Side-chain changes in a nanobody against a DUF469 domain-containing protein

The target is a DUF469 domain-containing protein from Gammaproteobacteria.

Target sequence: MTTNRSKRLRKKLYVGEFQVLGFAFSCKVNADDDTQYDVLLDSFIDFIESRNLVMGGGANHESFDGFVVAEGRYDSATDEDRAAVEKWLNEHAICSQVQVEALVDINHGE

Starting nanobody, numbered sequentially along the chain: EVQLLESGGGEVQPGGSLRLSCAASGFPFEIMTMSWYRQAPGKQREWVSIISFNGRTNYAESVKGRFTISRDNAKNTLYLQMSSLRAEDTAVYYCARVRGFGSSGGNEKYVNYWGQGTLVTVKP

Folding the sequences together gives this model.
């Protein structure tokens, strides 16, 4: 119910033109040792940061999952970002069963 | 502006308990991985515990069974419940927002933002 609010209030509530979108991802990981796993994490972080994205998440020997958002306060991740993440993960040797979810509002759950 | 504000530190006798809090603002707390680190006098800062956006936790071996990390997403607050405290737990404890964590737990290279720290002193 976010209609006719002032610009200042819309910015505070992250609604309207200030809506912020992000997406979750997951995959299975088949790593032989901790170094492959840490390399995956380091490489993925480098990749998403090159697109001005950040994540919160983690990986273990069986799975890698996280949530990706754009770095800027009012910037959104895009479907192009989703496609790039999906491609990157599918091309990584130890990742399989890649799932990249649809964009959702990170403040309001949609 | 990302802000992390720790509280709850203080002096305690061996075997005692404390709960640390970290009030977070300026980012969507519930989708980020959060961590606690500590630095004892004259030592390097070390990882203590981590909690992922989806609730997975891990602990440094030295605190397993004694410390519990938790989060309250409605209050944008990270917690560390410490029990059975020992002299070697004396340190400044830091709240951290992290990009993620590896199989062996946290590593400072993944930290985006640090809090200012809160001092915990366990009397000998």
């Amino acid at each position: 119910m976010t209609t006719n609010r002032s610009k200042r209030l819309r910015k505070k509530l992250y609604v309207g033109e200030f809506q912020v979108l992000g997406f979750a991802f997951s995959c299975k990981v088949n790593a032989d040792d901790d170094t492959q796993y840490d390399v995956l994490l380091d490489s993925f972080i480098d990749f998403i940061e090159s697109r001005n994205l950040v994540m919160g998440g983690g990986a273990n020997h069986e799975s890698f999952d996280g949530f990706v958002v754009a770095e800027g306060r009012y910037d959104s991740a895009t479907d192009e970002d989703r496609a790039a993440v999906e491609k990157w993960l599918n091309e990584h040797a130890i990742c399989s069963q890649v799932q990249v979810e649809a964009l959702v509002d990170i403040n309001h759950g949609e | 502006e990302v802000q992390l504000l720790e509280s709850g530190g203080g002096e305690v006798q061996p075997g005692g308990s404390l709960r640390l809090s970290c009030a977070a603002s300026g980012f969507p707390f519930e989708i980020m991985t959060m961590s606690w680190y500590r630095q004892a006098p004259g030592k390097q800062r070390e990882w203590v515990s981590i909690i992922s956006f989806n609730g997975r936790t891990n602990y440094a071996e030295s605190v397993k069974g004694r410390f519990t990390i938790s989060r309250d997403n409605a209050k944008n607050t990270l917690y560390l419940q410490m029990s059975s405290l020992r002299a070697e737990d004396t340190a400044v404890y830091y709240c951290a927002r992290v990009r993620g964590f590896g199989s062996s737990g946290g590593n400072e290279k993944y930290v985006n933002y640090w809090g200012q720290g809160t001092l915990v002193t366990v009397k000998p």

Every structure and outcome here is a prediction, and none comes from measurement.

1. The binder mutant N54H/S103F is predicted to bind more weakly than the starting design, which remains the running best. In CDR2, histidine keeps the hydrogen bond that N54 makes to target D65. In CDR3, phenylalanine lies against target D34, Y37 and H61 but cannot replace serine's hydrogen bond to D34. Trading a hydroxyl for a nonpolar ring beside a carboxylate may be costly, though either change could be responsible.

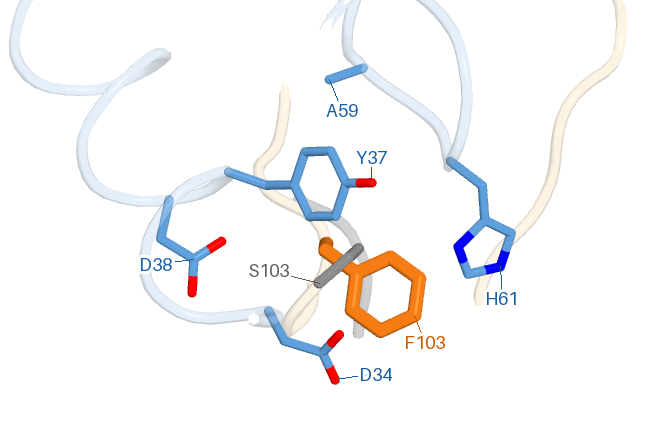
S103F near target D34, Y37 and H61, with the old side chain gray, the new one orange and target residues blue. Each close-up shows one of several predicted models, with close polar atoms joined by dashes; the text counts only contacts that most of the models share.

2. P28V, in CDR1, leaves predicted affinity about the same and is not kept. Proline and valine both rest against target I106, so either small nonpolar side chain seems adequate for this contact.

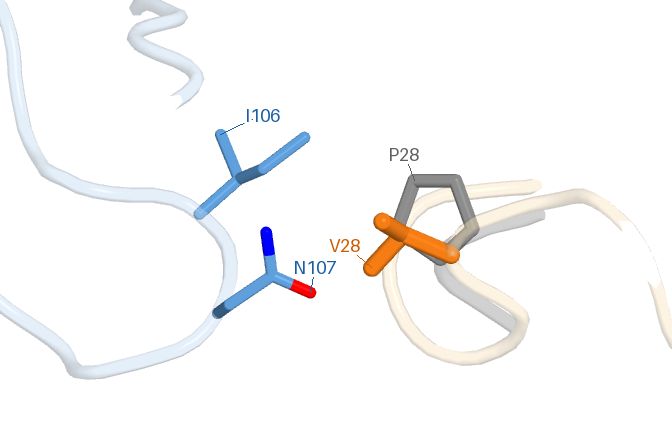
P28V beside target I106 and N107.

3. T33R/G102L is expected to reduce affinity sharply. In the running best, T33 of CDR1 touches target G56 and hydrogen-bonds to the backbone of G57, while G102 of CDR3 only grazes the target. The mutant cannot be placed reliably, so its contacts are unknown. Arginine may be too long for a site so near the target backbone, but its effect is not isolated.

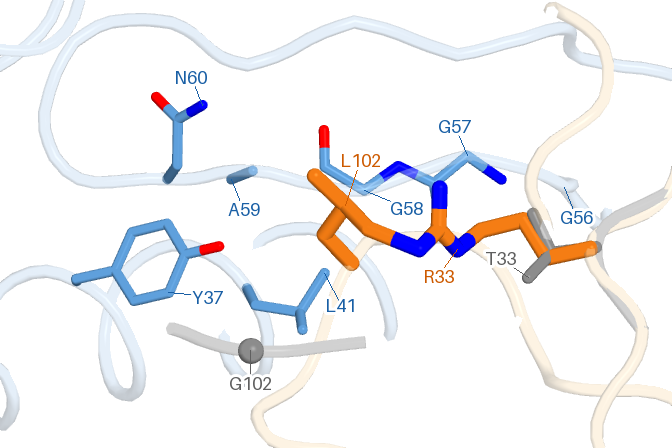
T33R/G102L laid onto the earlier design's pose, near target Y37, L41, G56 and G57.

4. With Y110I, in CDR3, predicted affinity decreases greatly. The tyrosine lies against L41, D42 and I45 of a target helix and hydrogen-bonds to D42. Isoleucine has neither the ring's reach nor its hydroxyl, which probably matters, although the modelled complex is too uncertain to show where it sits.

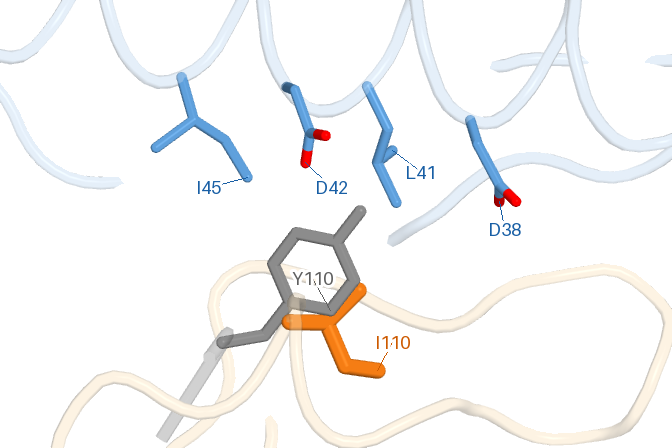
Y110I beside target L41, D42 and I45.

5. G100A, also in CDR3, makes little difference to predicted affinity, and the starting design stays. Glycine only skims target L41 and G57, whereas alanine makes firmer contact with L41. Elsewhere, binder F53 loses touch with target D65. A single methyl group appears to fit without adding much.

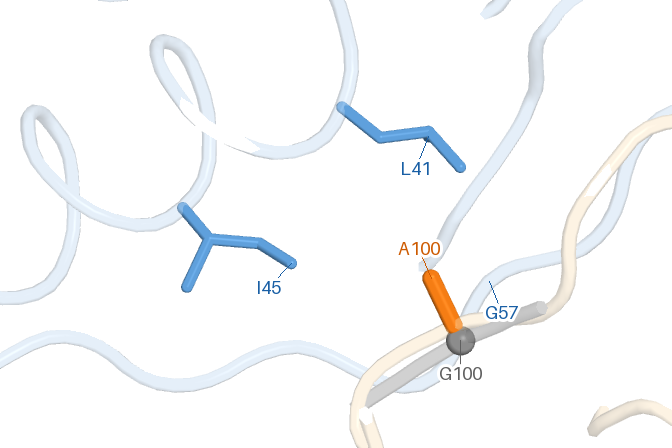
G100A near target L41, I45 and G57.

6. G102A is expected to hurt binding. Glycine lies loosely by target D38, L41 and A59, while alanine forms a backbone hydrogen bond with target G57. Other contacts rearrange: binder F101 gains target L41 and M55, and binder Y110 loses L41. The loop may settle less favorably, but the contacts give no clear reason for the loss.

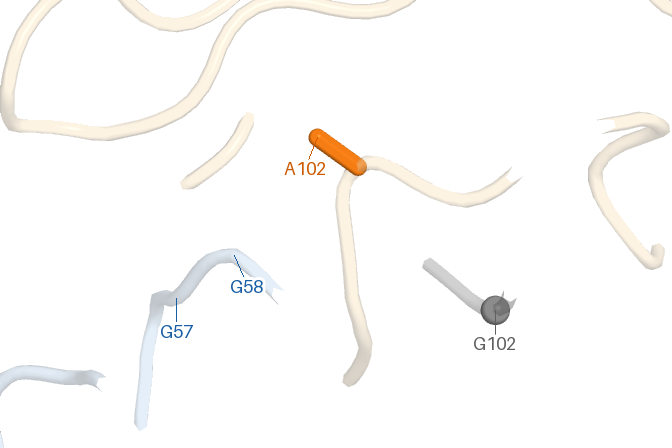
G102A near target G57 and G58, with the old binder laid onto the new pose.

7. Predicted affinity increases with T33N, which becomes the running best. Like threonine, asparagine touches target G56 and hydrogen-bonds to the G57 backbone. The differences lie nearby: binder I31 gains a backbone hydrogen bond with target G56, binder M32 meets target M55, and binder F53 meets G56. Closer seating of CDR1 along this target strand plausibly outweighs the losses, which include the bond from binder N54 to target D65.

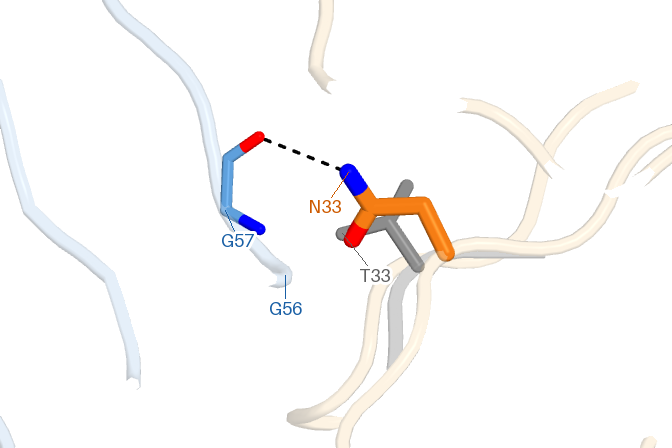
T33N beside target G56 and G57.

8. Adding G100L is expected to enhance affinity, and it is carried forward with T33N. Where glycine offers almost no contact, leucine reaches L41 and I45 on the target helix and M55 on the strand. It probably fills a hydrophobic space between them that alanine, in mutant 5, is too short to span. Burying such surface away from water is generally favorable.

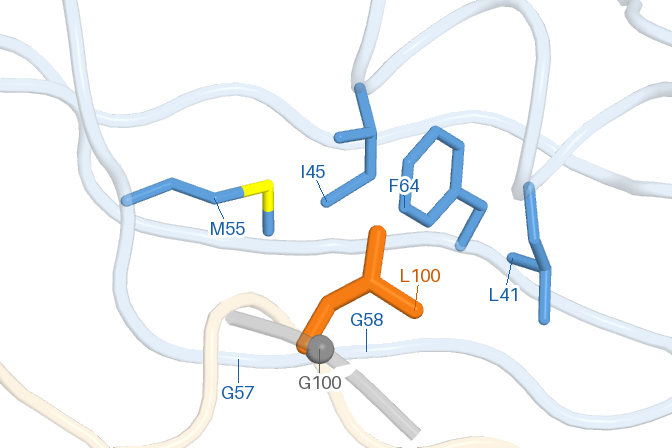
G100L among target L41, I45, M55 and F64.

9. The CDR1 mutant M32F is predicted to bind much more weakly than the running best. Both side chains contact target V54 and M55, but their neighbors fare differently. Binder I31 loses its backbone bond to target G56, binder N33 loses contact with G56, and binder F53 leaves target F67. A rigid ring may wedge CDR1 away from the strand where flexible methionine can adapt.

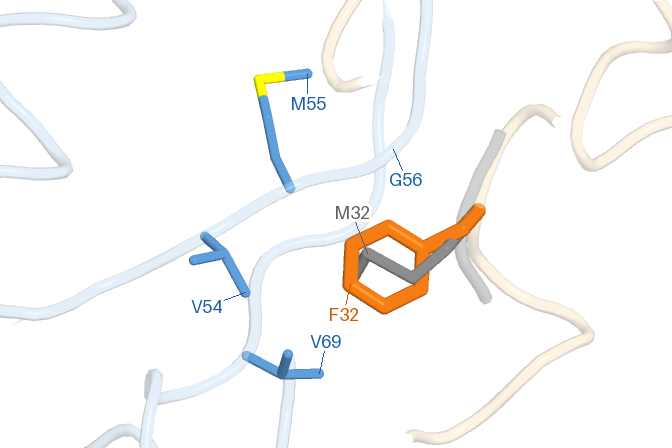
M32F beside target V54, M55 and G56.

10. R97I, at the base of CDR3, causes a large decrease in predicted affinity. Arginine only brushes target V54, and isoleucine has no lasting target contact. Although other CDR3 residues gain contacts, binder I31 and N33 again lose their hold on target G56. The arginine may therefore support the arrangement of the loops, a role its slight direct contact would conceal.

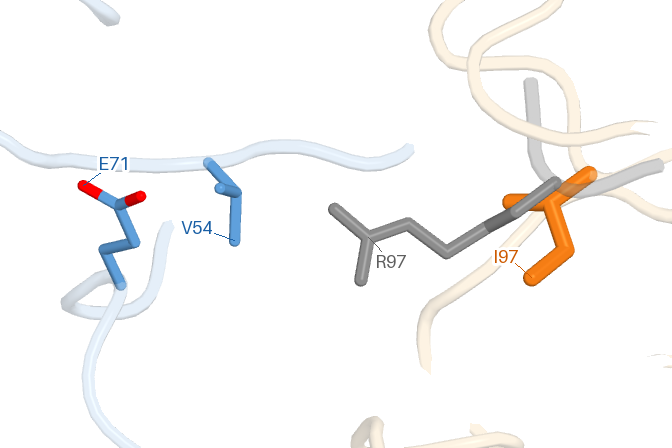
R97I near target V54 and E71.

11. L100S/G102L is expected to hurt binding badly. Small, polar serine gives up leucine's close fit against target L41, I45 and M55. The new leucine at binder position 102 does reach L41, but evidently cannot compensate. Emptying the hydrophobic space is the likelier cause, consistent with mutant 8, though the two changes are not separated here.

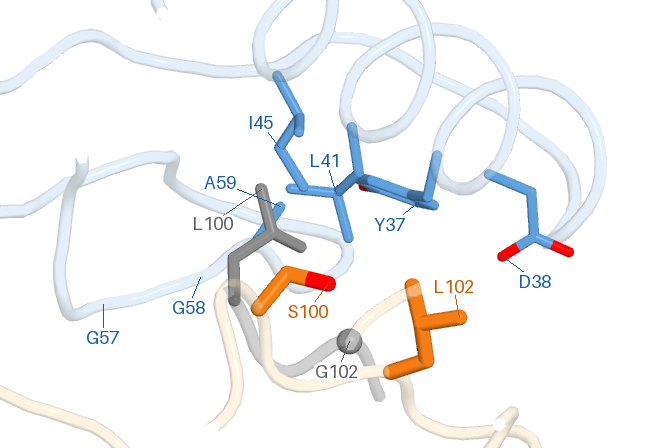
L100S/G102L near target Y37, L41, I45 and G57.

12. For M32Y/F53Y, predicted affinity decreases steeply. Binder Y32 keeps contact with target M55 but loses V54. In CDR2, Y53 gains hydrogen bonds to target D65 and the G66 backbone while losing contact with G56 and F67. The backbone bond from binder I31 to target G56 also disappears. As in mutant 9, a ring at position 32 may disturb CDR1, so F53Y cannot be judged alone.

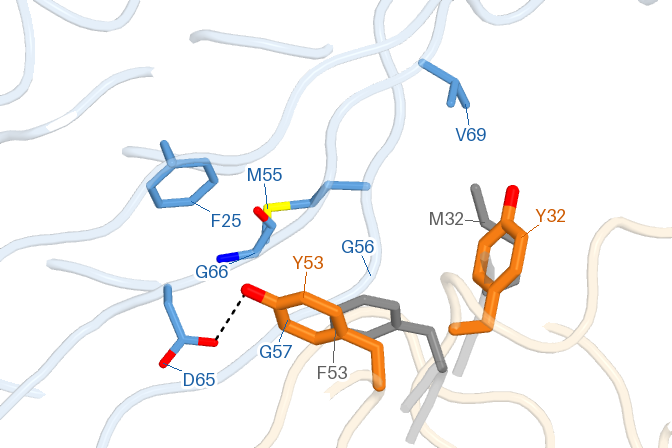
M32Y/F53Y near target M55, G56, D65 and G66.

13. R99F/Y110L is expected to reduce affinity greatly. In the running best, binder R99 lies along target I45 and forms a salt bridge with E49, while binder Y110 touches target L41 and hydrogen-bonds to D42. The mutant has no dependable modelled position. Neither replacement can pair with a carboxylate, which suggests that the helix's acidic residues need polar partners.

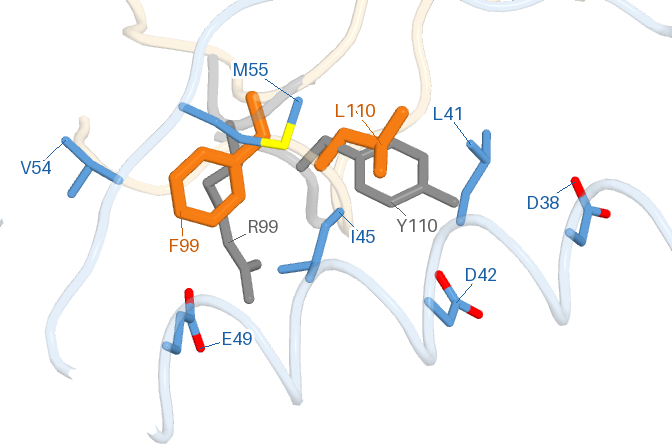
R99F/Y110L near target L41, D42, I45 and E49.

14. The mutant I31V/G102L is predicted to bind more tightly and becomes the running best, retaining T33N/G100L. In CDR1, valine preserves the backbone bond to target G56 and the contacts with F67 and V69, and adds I106. Binder L102, like glycine, only skims target Y37, L41 and A59. Binder R97 also gains a salt bridge with target E71. Valine may suit the hydrophobic patch better, but neither change can take sole credit. Since L102 is tolerated here, suspicion in mutants 3 and 11 falls more on its partners.

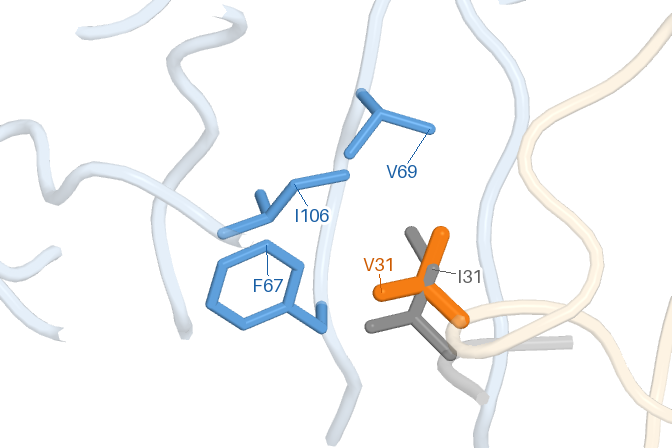
I31V beside target F67, V69 and I106.

15. Predicted affinity decreases sharply with N33S/S103W. Serine keeps the hydrogen bond to the target G57 backbone but lacks asparagine's close fit against G56 and G57. Tryptophan turns a glancing approach to target A59 and N60 into firm contact, with a backbone bond to A59. Meanwhile, binder V31 loses its bond to target G56, and binder R97 its bridge to target E71. Either change could be unseating these more distant interactions.

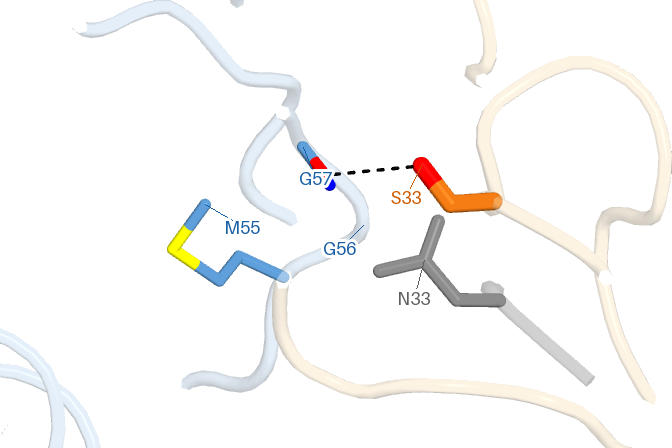
N33S beside target M55, G56 and G57.

16. E30T/L102M is expected to reduce affinity. In CDR1, glutamate lightly touches target I106 and N107, and threonine makes no persistent contact. Methionine settles against target Y37 and L41 more closely than leucine does. However, binder V31 loses its bond to target G56, and binder F53 parts from target G57 and F67. The gain on the helix seems to come at the expense of the strands.

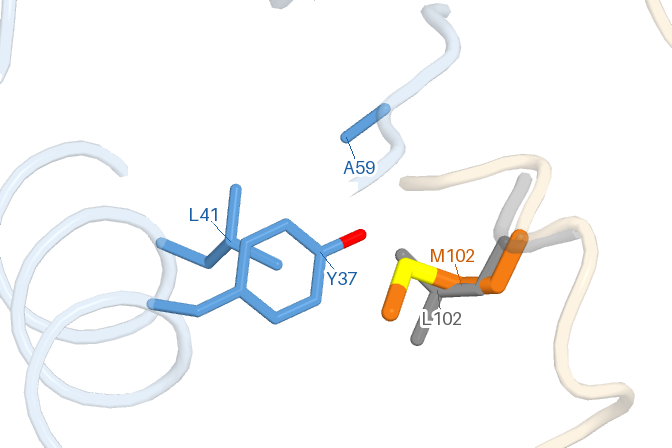
L102M near target Y37, L41 and A59.

17. With F101I, in CDR3, the nanobody is predicted to bind far more weakly. Both residues make backbone hydrogen bonds with target G57 and A59, so their direct contacts do not explain the result. Elsewhere, binder V31 loses its bond to target G56, and binder R99 lies less closely against target E49. Isoleucine branches near the backbone and may alter a loop shape that phenylalanine supports.

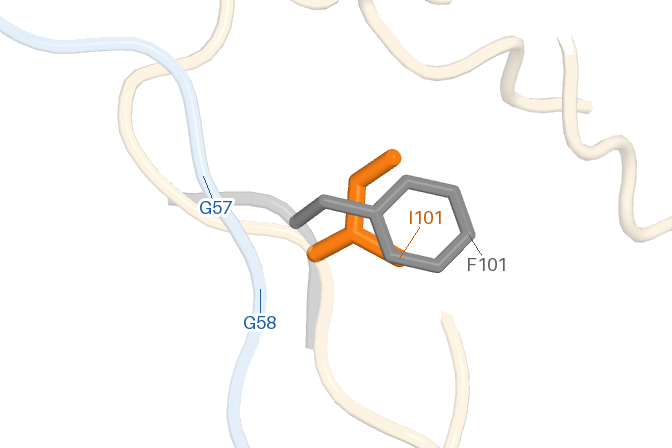
F101I beside target G57 and G58.

18. F27Q/F101T is expected to hurt binding severely. Position 27 in CDR1 swaps a faint contact with target R73 for one with E71, and binder T101 bonds to the target G57 backbone but no longer to A59. The whole binder shifts. New contacts appear, but binder V31 loses target G56 and F67, and binder M32 loses target V54. Threonine branches like isoleucine, so the same problem may recur at position 101, although F27Q could contribute.

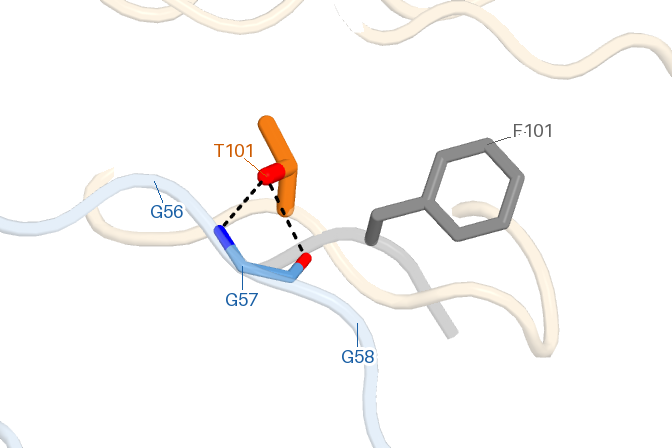
F101T beside target G56, G57 and G58.

The best design overall is mutant 14, which carries I31V/T33N/G100L/G102L. It is predicted to bind much more tightly than the starting nanobody, and its interface is modelled with confidence.

Final sequence: EVQLLESGGGEVQPGGSLRLSCAASGFPFEVMNMSWYRQAPGKQREWVSIISFNGRTNYAESVKGRFTISRDNAKNTLYLQMSSLRAEDTAVYYCARVRLFLSSGGNEKYVNYWGQGTLVTVKP

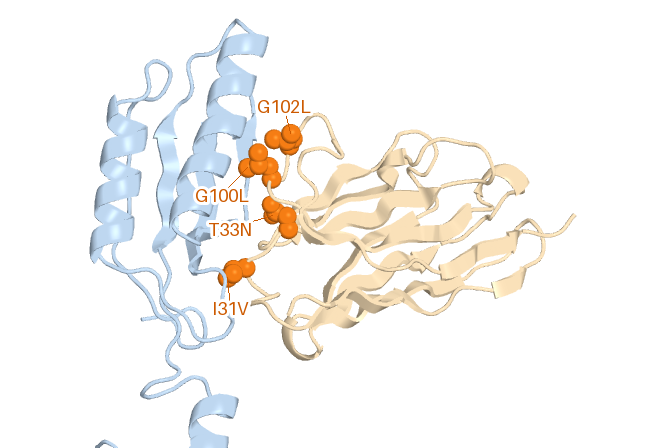
The final complex, with the target pale blue, the binder pale orange and the side chains changed by I31V/T33N/G100L/G102L as orange spheres.

The predictions favor a binder that lies close along the target's glycine-rich stretch from V54 to A59, with backbone hydrogen bonds from binder positions 31 and 101. Supporting this fit are a compact hydrophobic residue at 31, flexible methionine at 32, asparagine at 33, and phenylalanine at 53 and 101. Toward the target helix, they favor leucine at binder position 100 to cover target L41, I45 and nearby M55. The target's acidic residues are best met by polar partners: binder R99 for E49, binder K109 and Y110 for D42, and binder R97 for E71.

The predictions disfavor aromatic rings at binder position 32, side chains that branch near the backbone at 101, and isoleucine in place of R97 or Y110. Paired changes also caution against arginine or serine at 33, serine at 100 and large rings at 103. Above all, extra contacts do not appear to repay the loss of the backbone bond between binder position 31 and target G56: every mutant modelled as losing it has lower predicted affinity.